Nanobody design against a Burkholderiales PaaI family thioesterase

The target is a PaaI family thioesterase from Burkholderiales, a member of the hotdog-fold enzymes. The site considered here includes a helical stretch, the edge of a sheet, and nearby loops and chain ends. All structures and effects on binding come from modeling, and none has been tested experimentally.

Target sequence: MSTTHAFADHIGLRIVESRPGHSICTVTIAAHHLNPHGVVHGAVLFALADTGMGAAVYPQLRPDQSCTTISAQIGYLAAARAGELRCETSVVRLGRTVAHLESRVMCDGQPVATASGQYAITARPPP

Starting nanobody: EVQLQASGGGFVQPGGSLRLSCAASGATFSLATMGWFRQAPGKEREFVSAIRMDDDEIHYYADSVKGRFTISRDNSKNTVYLQMNSLRAEDTATYYCAWKRLDAGFKPTFYWGQGTQVTVSS

Predicted complex (target, then binder):
């Protein structure tokens, strides 16, 4: 019943778990996720990793803090064609101003991508 | 749309106690955090305490209130509580209840309640 970001809704991305330092995101593969070769588009895998990194770091921050991506890198390990994509993300290090995260994307139990990222930690501007 | 109703403020002497309540309606508790911020005259709004509405073992306190304030929740009443003990003059402020939820886009929507005044003075 609650809504997510419009982009996440469009690709069917769900945040299944978000705890301090850990998250799980999923996408059930559908035809509109596939490139012309019938393989899940890398952008879908990147969206899982980027979303997962935010979902892992945000609950570890004070509620008056926010974060934003400085950089994220993804390595594509294998093609995914059908089934469920599951991205598990962990905060590797939470520093005062920068967090480092790692994600692993599985398709029905097989690794299809890994990612790492760095996120800036900022104070929220007052409204 | 989330609506927040804060109550429990008042006038109290130093060393005294107050309990703030904030009832939420229209709220989803999955991935949600509720809590309290405060603003004294001439100062910026500052964080006080918060609790995850889907996991009460995940809670947060500003350093200035640790050991004196306790946050809790009662999801059957859609309510968060702030027990404020050992109050000091510097705790004087308008206290605002807040609700936020982590969305997939990582732009959490903040909803604020009306402030409730806490005045600590001899």

Residues are numbered sequentially along each chain, without an antibody numbering scheme. Each trial modifies the template, meaning the best design so far.

Trial 1 makes the replacement L31N in the binder's CDR1. The starting design has no reliable docking position, so the leucine has no known partner. The change is predicted to weaken binding. The variant also lacks a dependable pose, leaving no contacts to explain the loss.

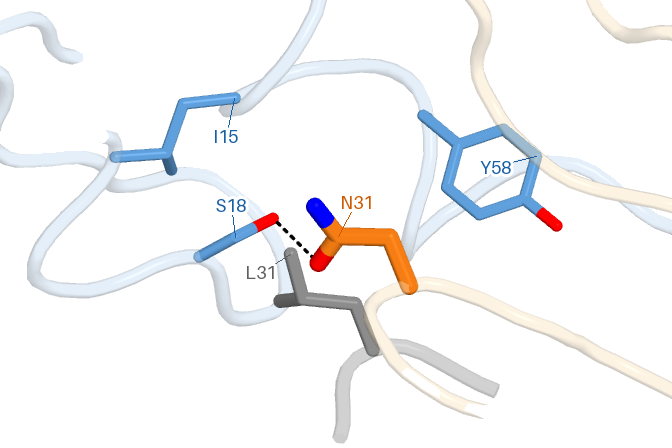
L31N near target I15, S18 and Y58, with the old side chain in gray, the new one in orange and target residues in blue. These views use one predicted model apiece and draw its polar contacts as dashes; some don't hold up in repeat predictions, and the text doesn't count them.

Trial 2 combines R52K in CDR2 with A104R in CDR3, again with no established contacts. Together they are predicted to diminish binding. The pose remains uncertain, and neither replacement can be singled out.

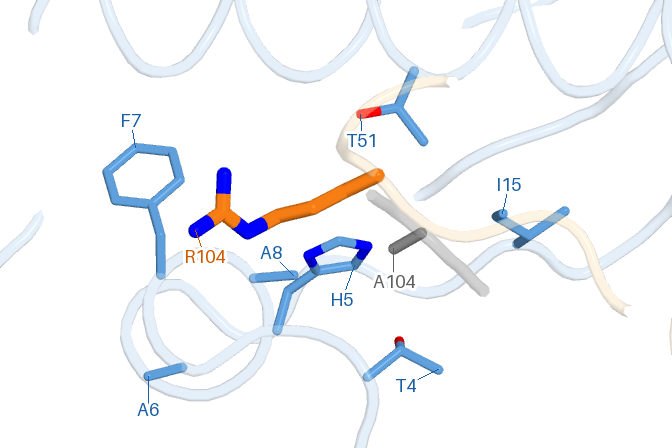
A104R near target T4, F7, I15 and T51.

Trial 3 tests R52T+F110Y, shortening a CDR2 side chain and adding a hydroxyl to a CDR3 ring, neither with a known partner. This variant is predicted to bind more weakly. It too fails to settle on the target, so the cause is unclear.

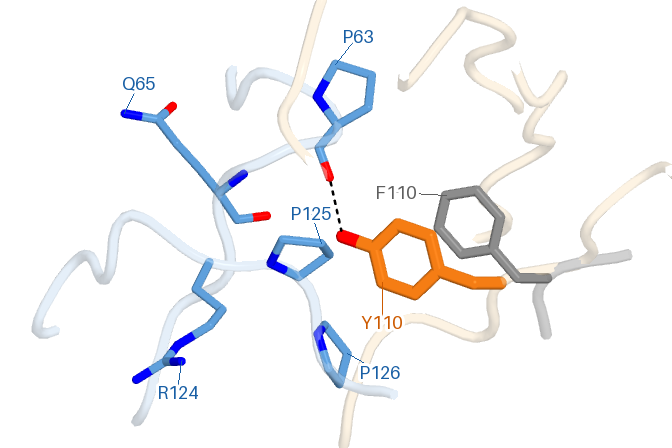
F110Y near target P63, Q65 and R124.

Trial 4 applies I58L+P108R, in CDR2 and CDR3, to the same undocked template. The pair is predicted to boost binding greatly and becomes the template. A confident pose appears, with binder L58 against target P20, while binder R108 lies against target Y58 and S66 and hydrogen-bonds to the serine. Removing proline may free CDR3 as arginine adds reach and hydrogen-bond donors, but the two replacements share the credit.

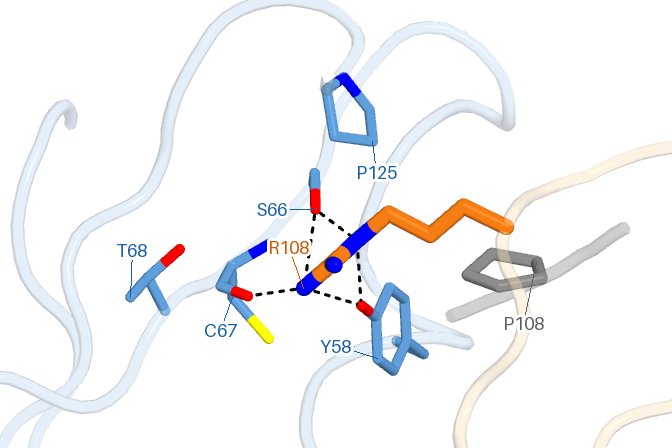
P108R beside target Y58, S66 and C67.

Trial 5 is L31M+D103N. Binder L31 rests on target I15, and binder D103 only grazes target S2, T4 and I15. The combination is predicted to weaken binding. Methionine extends along target I15 to S18 and asparagine brushes target I15 and T51, but the pose shifts. Binder L102 and F106 both leave target A55, and F106 also leaves T51. Losing that helix packing may outweigh the wider strand contact.

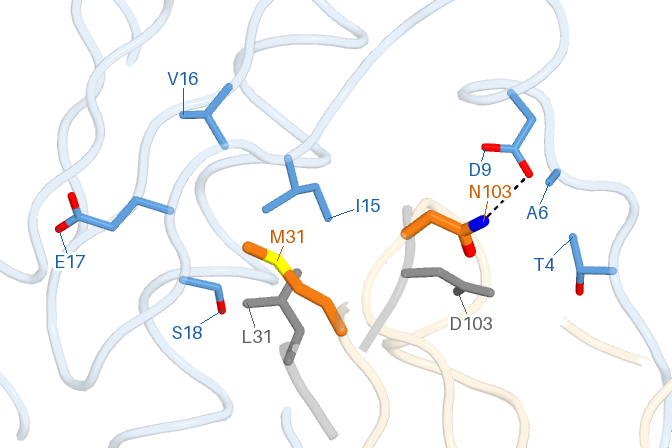
L31M+D103N near target T4 and I15 through S18.

Trial 6 pairs L31S with A104L. The old leucine touches target I15, while the alanine lightly contacts target H5, A8, L13, I15 and T51. These replacements are predicted to diminish binding sharply. No reliable pose survives, which could reflect lost nonpolar contact at binder position 31, crowding at 104, or both.

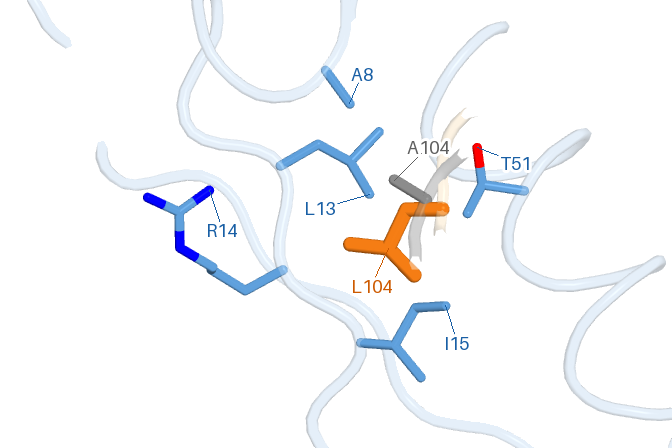
A104L, overlaid on the earlier pose, near target A8, L13, I15 and T51.

Trial 7 makes R52Y, replacing a binder arginine that hydrogen-bonds to the backbone of target S18. The variant is predicted to bind much more weakly. Tyrosine keeps that bond and adds packing on target R19 and P20, and binder F37 and K100 gain contacts too. However, binder Y60 loses its hold on target P59 and P63, and binder F106 leaves target A55. The ring may fit locally at the expense of the wider interface.

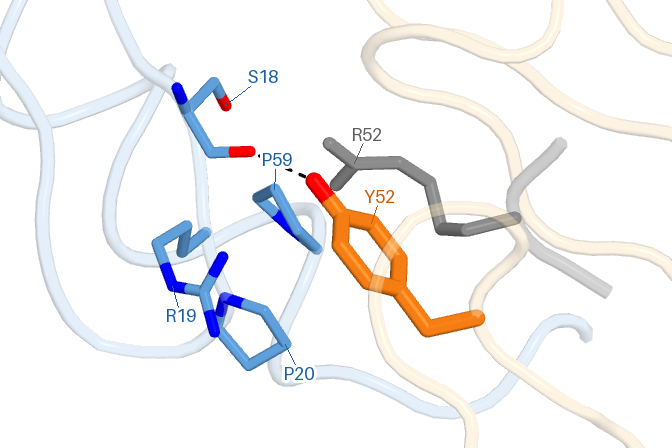
R52Y beside target S18, R19, P20 and P59.

Trial 8 tests A104L alone, at the alanine that skims target H5, A8, L13, I15 and T51. It is predicted to weaken binding severely. The pose again becomes unreliable, so this replacement can do the damage seen in trial 6 without L31S. The space probably suits only a small side chain.

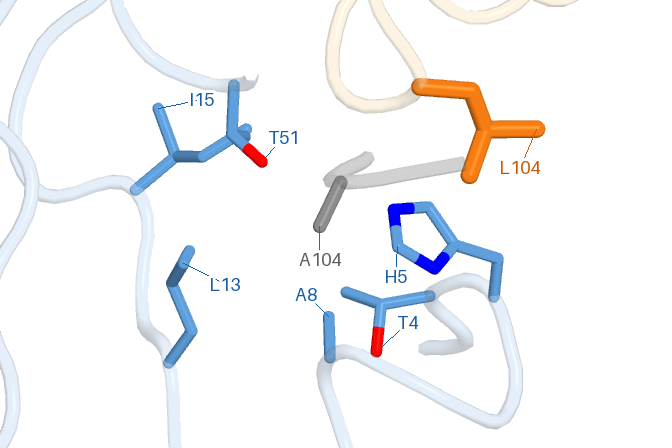
A104L among target H5, A8, L13, I15 and T51.

Trial 9 introduces D54G at a CDR2 aspartate with no consistent target contact. Glycine here is predicted to diminish binding greatly. The model loses its confident pose, which direct contacts cannot explain. Glycine may loosen a loop whose shape the aspartate helps maintain.

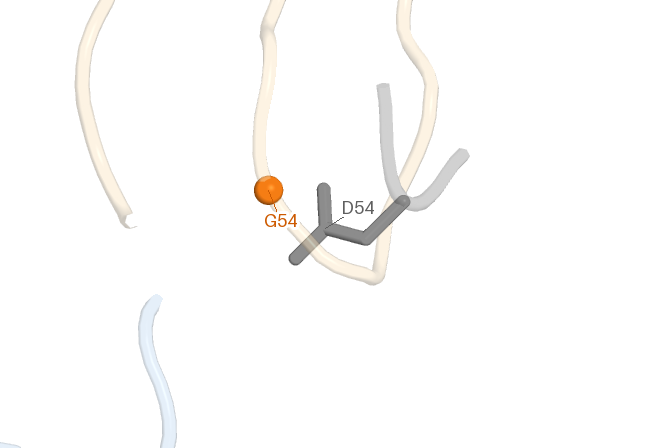
D54G, with no target residue close enough to be drawn.

Trial 10 is F110W, enlarging the binder ring that lies on target P63. The resulting design is predicted to bind far more weakly. Tryptophan keeps the proline contact, but the pose moves. Binder L102 and A104 reach target Y58 and T51 respectively, while binder F47 loses target D64. These exchanges do not clearly account for so large a drop.

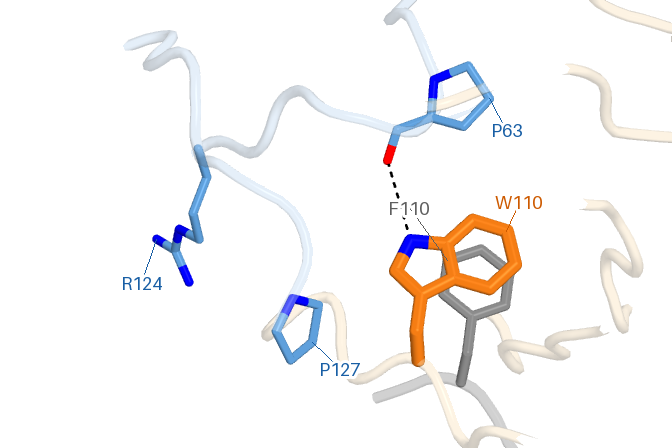
F110W near target P63, R124 and P127.

Trial 11 tries F106L+R108V. Binder F106 spans target I15, T51, G54, A55 and Y58, and binder R108 contacts target Y58 and hydrogen-bonds to S66. The pair is predicted to weaken binding. In a shifted pose, leucine moves to target D50 and Y119, while valine retains the packing partners of arginine and forms a backbone hydrogen bond with target C67. Other binder residues gain contact with target Y58, but binder R52 loses its bond to target S18, binder D55 its salt bridge to target R19, and binder F47 its contact with target D64. The smaller side chains may let the nanobody slide from these anchors.

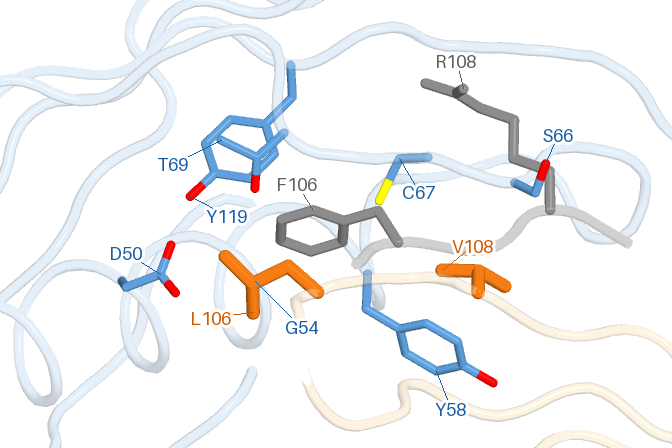
F106L+R108V near target D50, Y58, S66, C67 and Y119, with the old binder overlaid on the new pose.

Trial 12 joins D56V with F110W. Binder D56 has no lasting target partner, and binder F110 sits on target P63. This combination is predicted to strengthen binding and is carried forward. Valine packs against target R19, and tryptophan stays on P63. Binder L58 gains target P59, while binder K100 and L102 engage target Y58 as binder F106 releases it. Since D56V is the only difference from trial 10, it makes the improvement in the presence of tryptophan, perhaps by offering a nonpolar surface to the arginine's carbon chain. Whether tryptophan itself helps remains unknown.

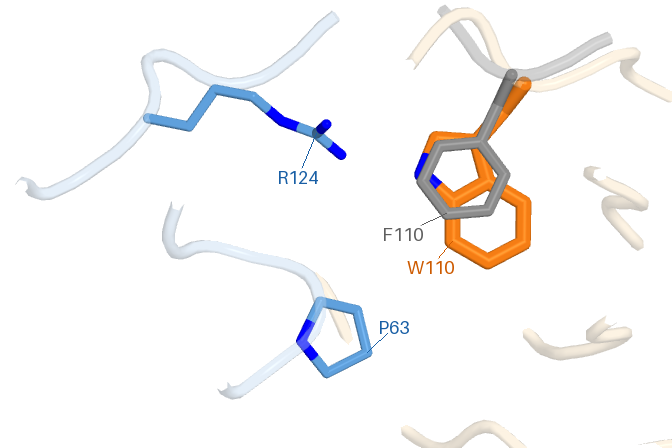
F110W beside target P63 and R124.

Trial 13 revisits A104L in the new template, where the alanine packs against target L13. Leucine is predicted to diminish binding substantially. It reaches target I15 and T51 in a shifted pose, and binder A50 gains target P63. Meanwhile binder V56, K100 and L102 lose their respective contacts with target R19, Y58 and I15. The extra bulk again seems to push the binder out of place.

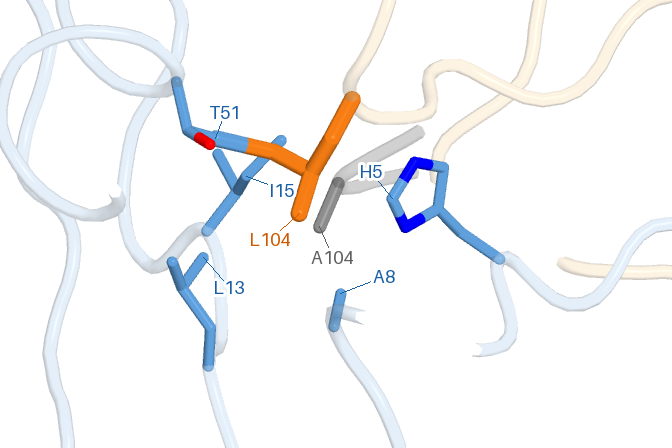
A104L among target H5, A8, L13, I15 and T51.

Trial 14 makes L58Y+D103G. Binder L58 lies across target P20 and P59, and binder D103 just brushes target I15. The variant is predicted to bind much more weakly. With no dependable pose, a ring too large for the space by the prolines and a loosened CDR3 are both plausible causes.

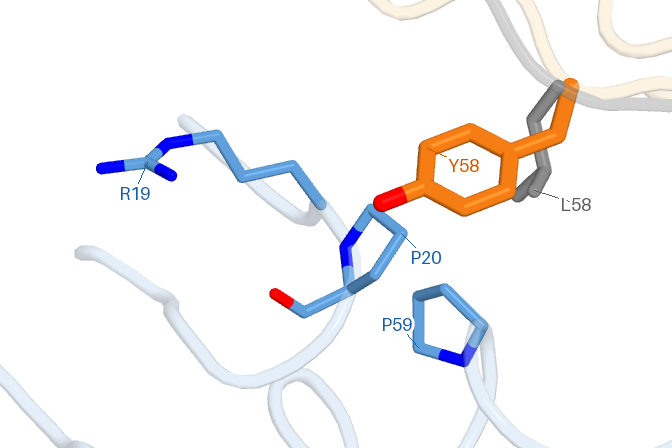
L58Y, overlaid on the earlier pose, near target R19, P20 and P59.

Trial 15 tests K100V, replacing the CDR3 lysine that hydrogen-bonds to target Y58. The replacement is predicted to boost binding and enters the template. Valine packs on target P63 as the pose shifts. Binder F37 gains target D64, and binder R45 hydrogen-bonds to the backbone of target P126 and P127, although binder L31, R52 and V56 give up their contacts with target I15, S18 and R19 respectively. A compact nonpolar residue likely suits the proline and lets the framework approach.

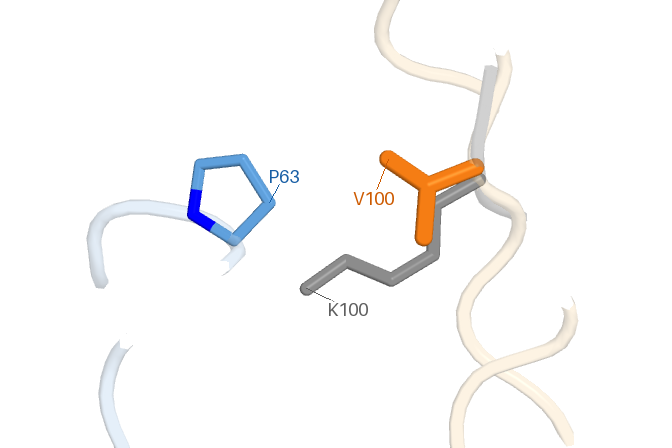
K100V beside target P63, with the old binder overlaid on the new pose.

Trial 16 is V56I, at a binder valine now resting on target P20. It is predicted to leave binding about the same, so the template stays. Isoleucine touches both target R19 and P20, and binder W110 gains target D64, but binder R45 loses its bonds to the target's tail. The gains and losses may cancel.

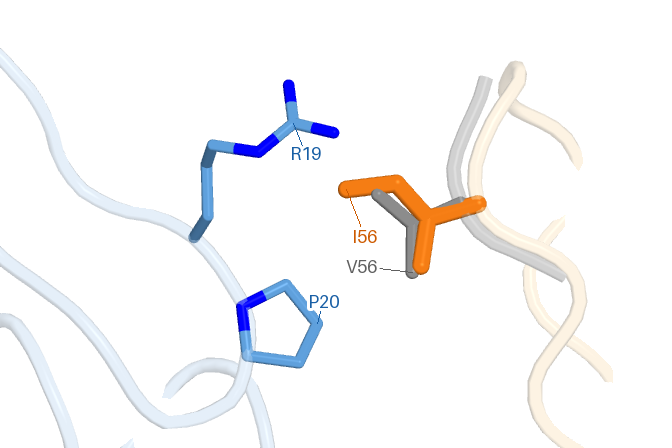
V56I beside target R19 and P20.

The best design is the trial 15 variant, carrying D56V+I58L+K100V+P108R+F110W. It has a confidently modeled interface and is predicted to bind far more tightly than the starting nanobody.

Final nanobody: EVQLQASGGGFVQPGGSLRLSCAASGATFSLATMGWFRQAPGKEREFVSAIRMDDVELHYYADSVKGRFTISRDNSKNTVYLQMNSLRAEDTATYYCAWVRLDAGFKRTWYWGQGTQVTVSS

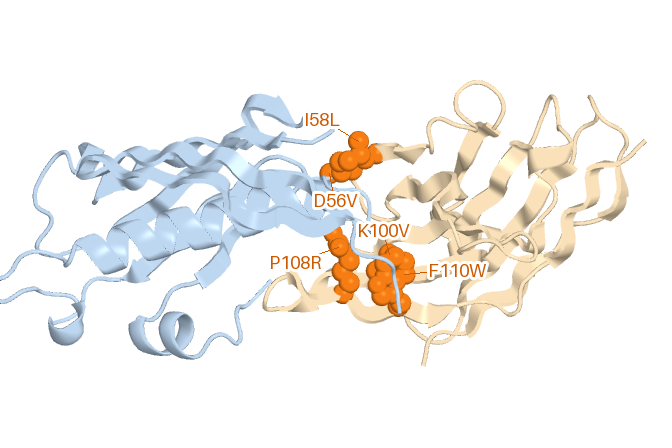
The final complex, with the target in pale blue, the binder in pale orange and side chains that differ from the start as orange spheres.

The predictions favor a binder that covers this target's prolines with nonpolar side chains. Target P63 is central, contacted by binder A50, V100, R108 and W110. Target P20 takes aliphatic residues at binder positions 56 (valine or isoleucine) and 58 (leucine), and binder L102 and F106 cover the helix from target G54 to P59. The framework contributes aromatic packing through binder F37, F47, Y60 and W112, around target L61, R62, D64 and P126.

The favored polar contacts largely use the target's backbone, with binder R52 bonding to target P59, binder Y60 to target Q60 and L61, binder R108 to target P63 and Q65, and binder R45 to the tail. Binder D55 and D63 form salt bridges with target R19 and R96, though most of these roles have no isolated test. The models favor keeping alanine at binder position 104, arginine at 52 and aspartate at 54, and argue against leucine, tyrosine and glycine there, respectively. They support tryptophan at 110 only alongside the change at 56, and repeatedly disfavor local gains that cost established contacts elsewhere.